The target is a VOC family protein from Clostridia.

Target sequence: MKMTGLDHITVNVKDLDRSKAFYGDVLGLKEAGSVQMGDHTLTYYELPQGVRLELIDYEAKEEPKDIKETDTGTYRHFCLVAAQLDEVYSTCRNKGVSIRKTPSYVDQLGCRTMLITDPNGVEIEIIQR

Starting antibody Fv, numbered sequentially along each chain: VH: QVQLQESGPGLVKPSETLSLTCTVSGFPVGEWGLHWVRQAPGKGLEWLGVIWQGGRTYYNTPFTSRLTISVDTSKNQFSLKLSSVTAADTAVYYCARTGNFAFDHWGQGTLVTVSS VL: EIVLTQSPDFQSVTPKEKVTITCRASQSVSKKLHWYQQKPDQSPKLLIKHASTLESGIPSRFSGSGSGTDFTLTINSLEAEDAATYYCQQSYSQLRTFGQGTKLEIK

Here is the predicted structure of the unmutated complex.
Amino acid sequence: MKMTGLDHITVNVKDLDRSKAFYGDVLGLKEAGSVQMGDHTLTYYELPQGVRLELIDYEAKEEPKDIKETDTGTYRHFCLVAAQLDEVYSTCRNKGVSIRKTPSYVDQLGCRTMLITDPNGVEIEIIQR
Amino acid sequence: QVQLQESGPGLVKPSETLSLTCTVSGFPVGEWGLHWVRQAPGKGLEWLGVIWQGGRTYYNTPFTSRLTISVDTSKNQFSLKLSSVTAADTAVYYCARTGNFAFDHWGQGTLVTVSS
Amino acid sequence: EIVLTQSPDFQSVTPKEKVTITCRASQSVSKKLHWYQQKPDQSPKLLIKHASTLESGIPSRFSGSGSGTDFTLTINSLEAEDAATYYCQQSYSQLRTFGQGTKLEIK
Repeated sequence: MKMTGLDHITVNVKDLDRSKAFYGDVLGLKEAGSVQMGDHTLTYYELPQGVRLELIDYEAKEEPKDIKETDTGTYRHFCLVAAQLDEVYSTCRNKGVSIRKTPSYVDQLGCRTMLITDPNGVEIEIIQR
Repeated sequence: QVQLQESGPGLVKPSETLSLTCTVSGFPVGEWGLHWVRQAPGKGLEWLGVIWQGGRTYYNTPFTSRLTISVDTSKNQFSLKLSSVTAADTAVYYCARTGNFAFDHWGQGTLVTVSS
Repeated sequence: EIVLTQSPDFQSVTPKEKVTITCRASQSVSKKLHWYQQKPDQSPKLLIKHASTLESGIPSRFSGSGSGTDFTLTINSLEAEDAATYYCQQSYSQLRTFGQGTKLEIK
């Protein structure tokens, strides 16, 4: 059995237009179409190497659960690699993005990292190698 | 050829339970939002509630204690029960489906009169 | 609860005229605002979804615009068959609400 790649990662959205503004305008990702399903709509954004970010806009939205950082069985975060982490930080700060951890070098990882939160409460790690 | 059709008694006595069934065709009943909407004579549209996949329901606030919406996937039907009815519950009752957030298909409606 | 207020409640119009109906939401509903036509003794019929997207099979004389709290349904060159009551409806909240309706009659 051999997996040959990662096709997409998925985020459920509270407000599709806010998420489009965040991922499209703030993070600079290119929108790659949408699909109407029965009780939800899928919107795609391009990530490097053919991977996609999938936003799901369900008609039947549930209130977010109170998920703690150490809870098991949850989606902790995904990580993006930036060419210029200081530029990402400056853009996020200027655009009012929730920044949980400002850029810093992490000796154990051997790279600079920062941590932000999207409009849906999903944490995104951004690193520079 | 998505179709929805309401059925049930047209006359219900006060204090009793109004019971309606919606028979659907052209789509699987368990994969779409299935709603009840009513319209009192000469009045506007009033949303009552919805049932989603997995049996989750959401009811309009005034109806939370009286309304039950359920689905029978084996019969491709969903139903409404409204308890303790009064004359104020006299209305045309519609079943409807949402697609892409909008009510894209409606039943023909059935008038239910609450009267002694 | 998100309240939708339509204007006008009633309008008598001449064929071939342009008709504008507005819908105002008590809070932002983004583009989750839809328009329906209901003729006497008939079910409602979806016209416009997501503020501006014309439903398949609906004549191109119908159009919609707006986002947030202020929305407009426009009928360019009214036809006699367009005499009906028109409703806006929001799906931003799970608790759907409708506007009170706008009745159009032909002079």

Every complex described here is a computed model, and every binding outcome is a prediction drawn from it rather than a measurement.

## H:G99N

The first change gives a side chain to H:Gly99 in CDR-H3, which only grazes Gln36 and Glu59 (H: and L: mark the binder's heavy and light chains, and unprefixed residues are the target's). The predicted effect on binding is favorable, and this mutant becomes the incumbent, the design to beat and build on.

H:Asn99 merely brushes Gly38 and Glu59, while L:Gln94 stops packing against Lys61, so the contacts do not explain the gain. Replacing a flexible glycine may steady the loop.

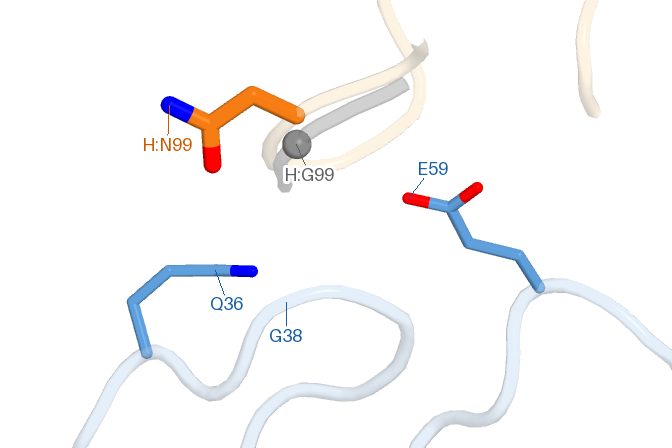
H:G99N, with the old residue in gray, the new one in orange, and target Gln36, Gly38 and Glu59 in blue. These views use one predicted model apiece and draw its polar contacts as dashes; the text follows the consensus of the predictions, so the two can differ.

## H:N100M

Next door, H:Asn100 lies against Gln36 and hydrogen-bonds to Thr41, and this mutant makes it methionine. Judged against the incumbent, H:N100M confers greatly diminished predicted binding.

The model cannot place the mutant reliably, leaving no new contacts to read. A longer, nonpolar side chain is probably a poor substitute for the amide that bonds to Thr41.

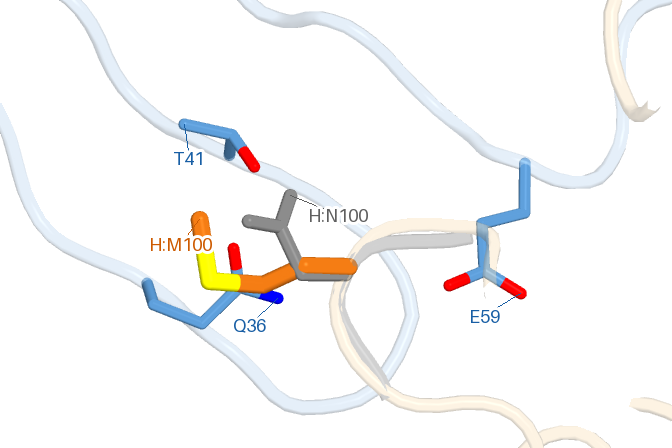
H:N100M laid onto the earlier design's pose, with target Gln36, Thr41 and Glu59.

## L:S30K

In CDR-L1, lysine replaces L:Ser30, which hydrogen-bonds to Asp17. The modelled interface is likely far worse than the incumbent's.

No trustworthy pose emerges. Lysine beside an aspartate looks attractive on paper, but the spacing may suit a short hydroxyl much better than a long, charged arm.

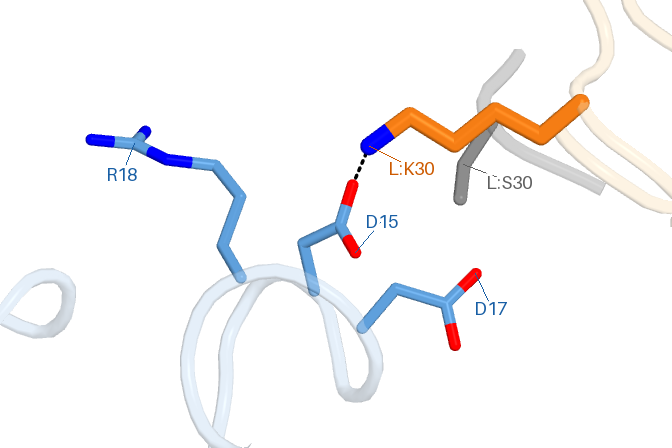
L:S30K with target Asp15, Asp17 and Arg18.

## L:R96Y

L:Arg96 in CDR-L3 forms a salt bridge with Glu59 in the incumbent, and here it becomes tyrosine. Binding after L:R96Y is predicted to be much weaker.

The complex is too uncertain to interpret in detail. Presumably the change deprives Glu59, which several binder loops surround, of a compensating positive charge.

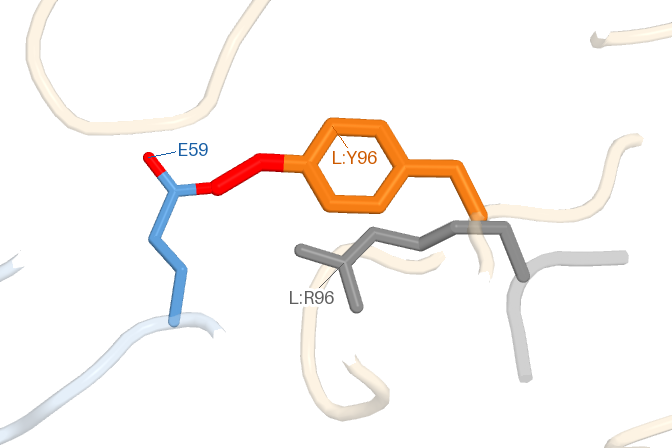
L:R96Y with target Glu59.

## H:N100G

This change removes the side chain with which H:Asn100 rests on Gln36 and bonds to Thr41. With H:N100G, predicted affinity falls sharply.

Again the model settles on no dependable arrangement. Glycine has no bulk to clash, so its failure alongside methionine suggests that the missing polar contact matters, though a looser loop could also contribute.

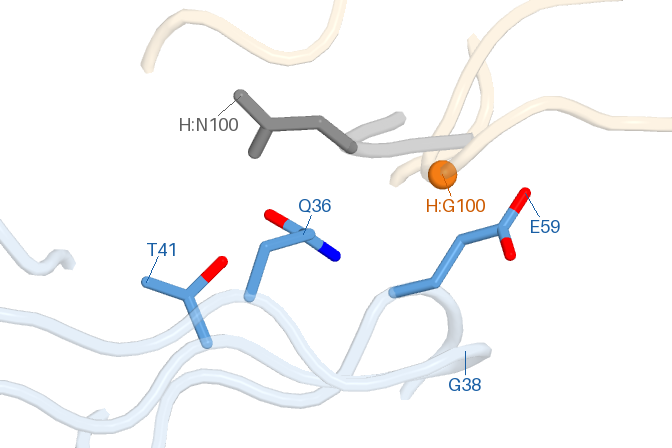
H:N100G with target Gln36, Gly38, Thr41 and Glu59.

## L:K31S

Serine replaces L:Lys31, a CDR-L1 residue in only glancing contact with Asp17. The computed effect is favorable for binding, and the change joins H:G99N in the incumbent.

L:Ser31 hydrogen-bonds to Asp17, and L:Ser30 gains a bond to Asp15. Packing is lost between H:Trp52 and Asp39 and between H:Arg56 and Glu62, but the new bonds seem to outweigh that. As at the neighboring position, these aspartates appear better served by serine than by lysine.

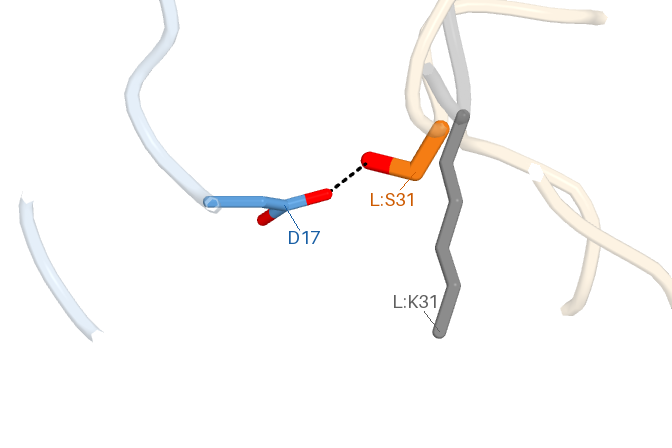
L:K31S with target Asp17.

## H:F101L

H:Phe101 in CDR-H3 lies across Asp57, Tyr58 and Glu59, and its backbone hydrogen-bonds to Glu59. This mutant substitutes leucine. Compared with the incumbent, it is predicted to bind far less well.

There is no reliable pose to inspect. Leucine keeps the hydrophobic character, so the likely loss is the broad, flat ring that covers this stretch of the target.

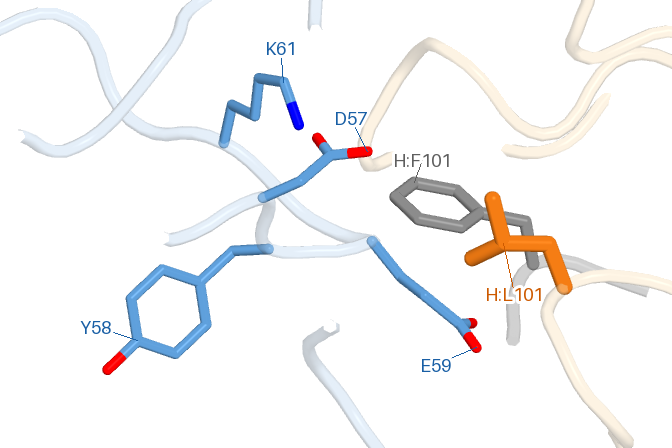
H:F101L with target Asp57, Tyr58, Glu59 and Lys61.

## H:N100G with L:Ser31 in place

Glycine again replaces H:Asn100, now in an incumbent carrying L:K31S. The asparagine packs against Gln36 and bonds to Thr41, while its backbone bonds to Glu59. The predicted interface is likely worse than the incumbent's.

This time the contacts can be read: H:Gly100 only skims Gln36, Met37, Gly38 and Glu59, and L:Tyr92 loses its packing against Asp15. The vanished hydrogen bonds support the idea that the asparagine anchors CDR-H3.

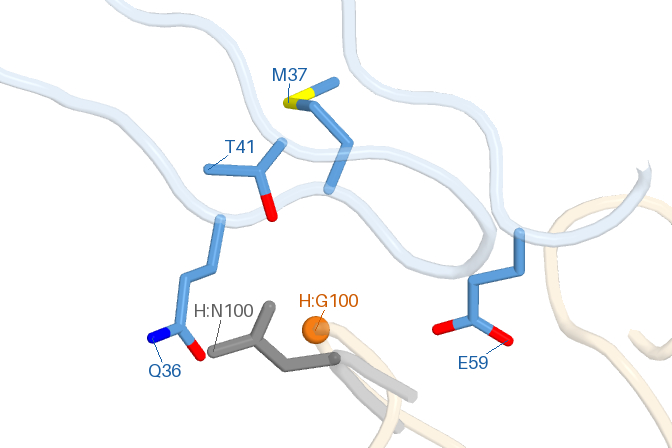
H:N100G with target Gln36, Met37, Thr41 and Glu59.

## H:Q53K

In CDR-H2, lysine replaces H:Gln53, which scarcely reaches Asp39. Predicted binding after H:Q53K is about the same, and the incumbent keeps its glutamine.

The lysine is just as marginal and forms no salt bridge, although H:Asn100 picks up a backbone-to-backbone bond with Gly38. The position probably lies too far out for the charge to count.

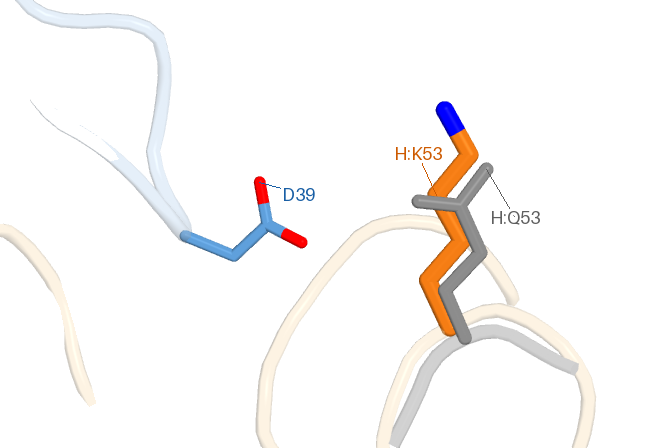
H:Q53K with target Asp39.

## L:Y92R

L:Tyr92 in CDR-L3 rests against Asp15, and this mutant makes it arginine. With L:Y92R, the expected affinity falls.

The arginine does form a salt bridge with Asp15, and H:Trp52 regains its packing against Asp39. An ion pair must pay for shedding water, and this one may return less than the tyrosine ring provides.

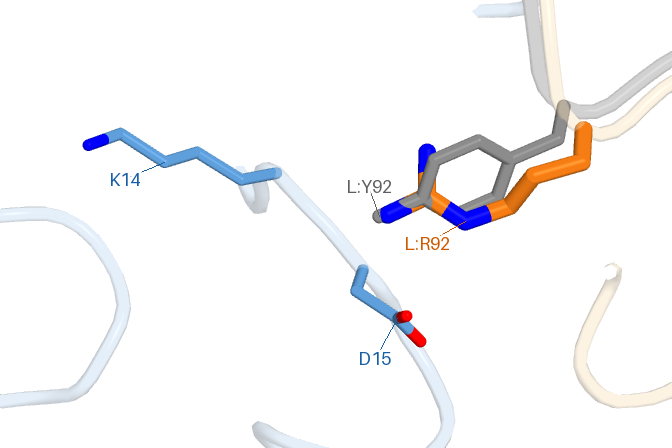
L:Y92R with target Lys14 and Asp15.

## H:W52Y

Tyrosine replaces H:Trp52, the CDR-H2 residue that sits against Glu59 and Ala60. The predicted effect is favorable, and H:W52Y is carried into the incumbent.

H:Tyr52 keeps that packing, extends it to Asp39 and hydrogen-bonds to Glu59. Nearby, H:Tyr58 settles against Ala60, and the H:Asn100 backbone trades its bond to Glu59 for one to Gly38. The gain plausibly comes from retaining an aromatic face while offering the carboxylate a hydroxyl.

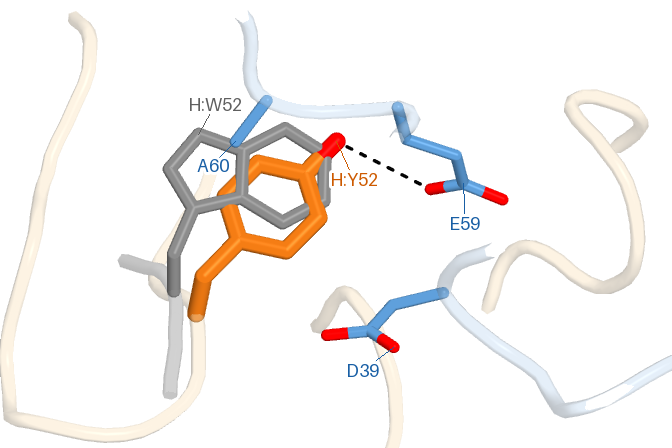
H:W52Y with target Asp39, Glu59 and Ala60.

## L:Q94S

L:Gln94 in CDR-L3 packs against Ala60 and hydrogen-bonds to the backbone of Glu59 and Lys61. Here it shrinks to serine. Judged against the incumbent, L:Q94S confers essentially no change in predicted binding and is not kept.

Serine retains only the bond to the Lys61 backbone, which suggests that this is the most useful of the glutamine's contacts.

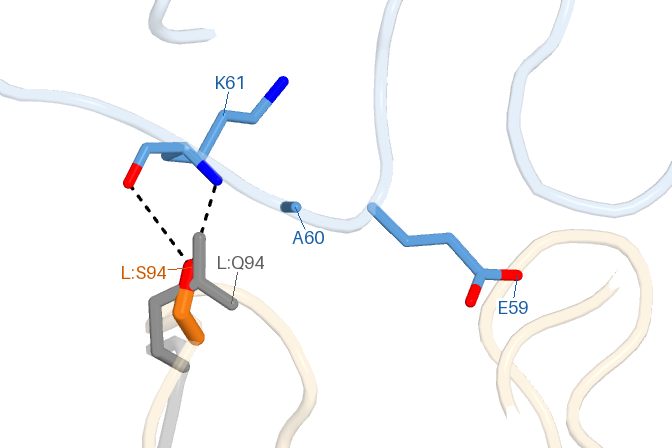
L:Q94S with target Glu59, Ala60 and Lys61.

## H:Y52R

Arginine replaces H:Tyr52, which contacts Asp39, Glu59 and Ala60 and hydrogen-bonds to Glu59. The computed interface is likely worse than the incumbent's.

H:Arg52 forms a salt bridge with Asp39 and leans on target Tyr58, but leaves Glu59 and Ala60. H:Asn100 and L:Arg96 gain bonds to Glu59, while H:Asn100 loses those to Gln36 and Gly38, and L:Ser30 its bond to Asp15. Once more, a salt bridge seems a poor trade for a well-seated ring.

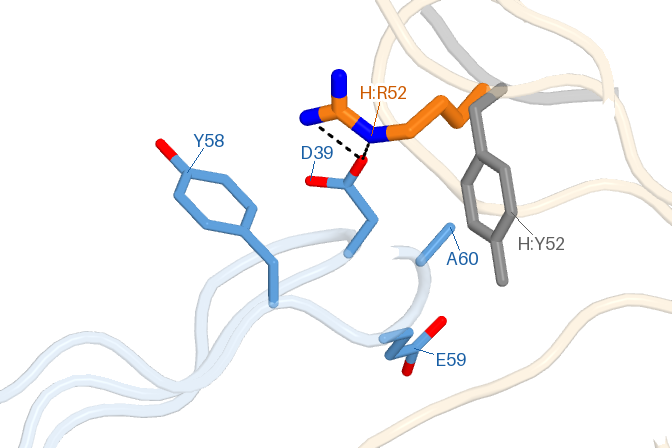
H:Y52R with target Asp39, Tyr58, Glu59 and Ala60.

## H:N100H

H:Asn100 now packs against Gln36, hydrogen-bonds to Gln36 and Thr41, and pairs its backbone with that of Gly38. This mutant puts histidine there. Binding after H:N100H is predicted to be weaker.

Histidine packs against Gln36 and Thr41 and keeps the Thr41 bond, but lacks the bonds to Gln36 and Gly38. Reaching Thr41 is apparently not enough, and the compact amide seems to fit the whole polar network best.

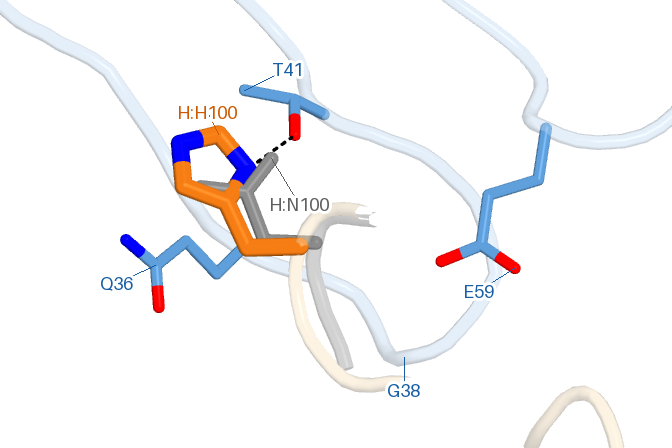
H:N100H with target Gln36, Gly38, Thr41 and Glu59.

## L:Q94N

This change shortens L:Gln94, with its Ala60 packing and its bonds to the Glu59 and Lys61 backbone, by one methylene. With L:Q94N, predicted affinity rises, and the mutant becomes the incumbent.

L:Asn94 keeps the Lys61 bond and, unlike serine, the Ala60 packing. Elsewhere, H:Arg56 moves its salt bridge from Glu62 to Asp39, and the H:Asn100 backbone returns from Gly38 to Glu59. L:Arg96 swaps its Glu59 salt bridge for a bond to that residue's backbone. The shorter amide may let the loops seat better, though no single contact clearly accounts for the gain.

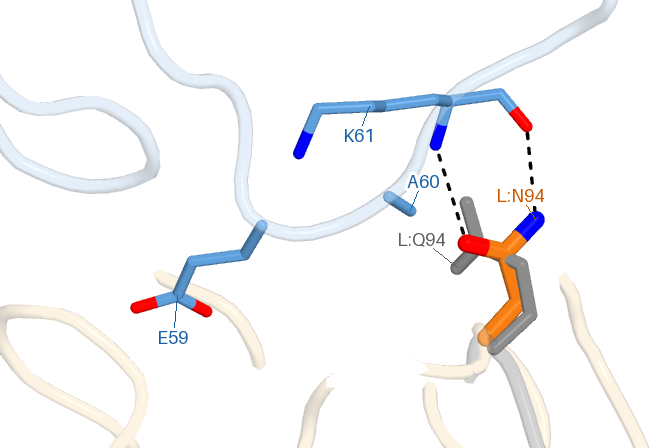
L:Q94N with target Glu59, Ala60 and Lys61.

## L:N94Y

Tyrosine replaces L:Asn94, which touches Ala60 and bonds to the Lys61 backbone. The predicted effect is unfavorable for binding.

The ring still meets Ala60, but the Lys61 bond is gone. L:Arg96 recovers its salt bridge with Glu59, and H:Asn100 loses its packing against Gln36. Glutamine, serine and asparagine all make the Lys61 bond, so its absence is the likeliest cause.

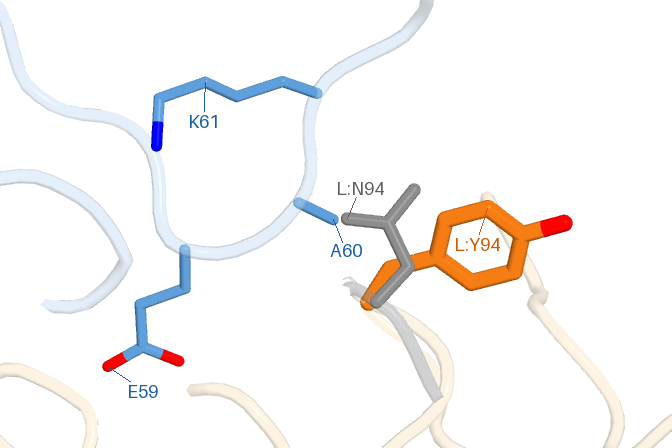
L:N94Y with target Glu59, Ala60 and Lys61.

## What the target wants

The best design of the series carries H:G99N, H:W52Y, L:K31S and L:Q94N. Its interface is modelled with confidence, and it is predicted to bind far better than the starting Fv.

Final sequence: VH: QVQLQESGPGLVKPSETLSLTCTVSGFPVGEWGLHWVRQAPGKGLEWLGVIYQGGRTYYNTPFTSRLTISVDTSKNQFSLKLSSVTAADTAVYYCARTNNFAFDHWGQGTLVTVSS VL: EIVLTQSPDFQSVTPKEKVTITCRASQSVSSKLHWYQQKPDQSPKLLIKHASTLESGIPSRFSGSGSGTDFTLTINSLEAEDAATYYCQQSYSNLRTFGQGTKLEIK

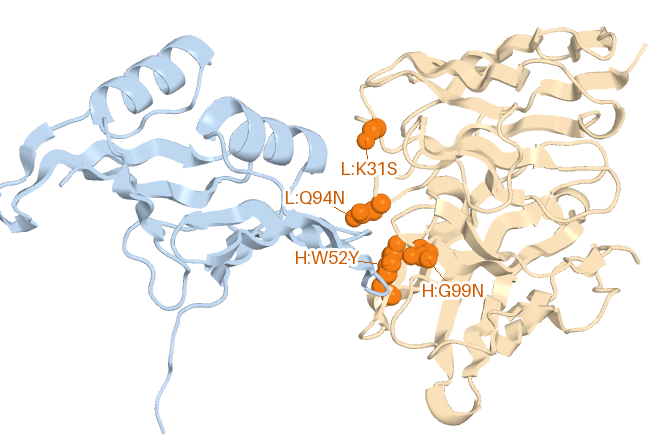
The whole final complex, with the target in pale blue, the binder in pale orange and the side chains that differ from the start as orange spheres.

The predictions favor a binder that surrounds Glu59 and its neighbors with aromatic rings and hydrogen bonds. H:Phe101 and H:Tyr52 supply the central rings, with H:Tyr58 beside Ala60 and Glu62. H:Thr98 and L:Arg96 bond to Glu59, and L:Lys32 pairs with Asp57.

Around that core, the models prefer short polar side chains: H:Asn99 and H:Asn100 toward Gln36, the latter also bonding to Thr41, and L:Asn94 against Ala60 and the Lys61 backbone. At Asp15 and Asp17, they favor the hydroxyls of L:Ser30 and L:Ser31 and the ring of L:Tyr92.

Although the site is acidic, the predictions do not reward simply adding positive charge. They disfavor lysine in place of either serine, and arginine in place of H:Tyr52 or L:Tyr92. They also weigh against tyrosine in place of L:Asn94 or L:Arg96, and against giving up the ring of H:Phe101 or the amide of H:Asn100.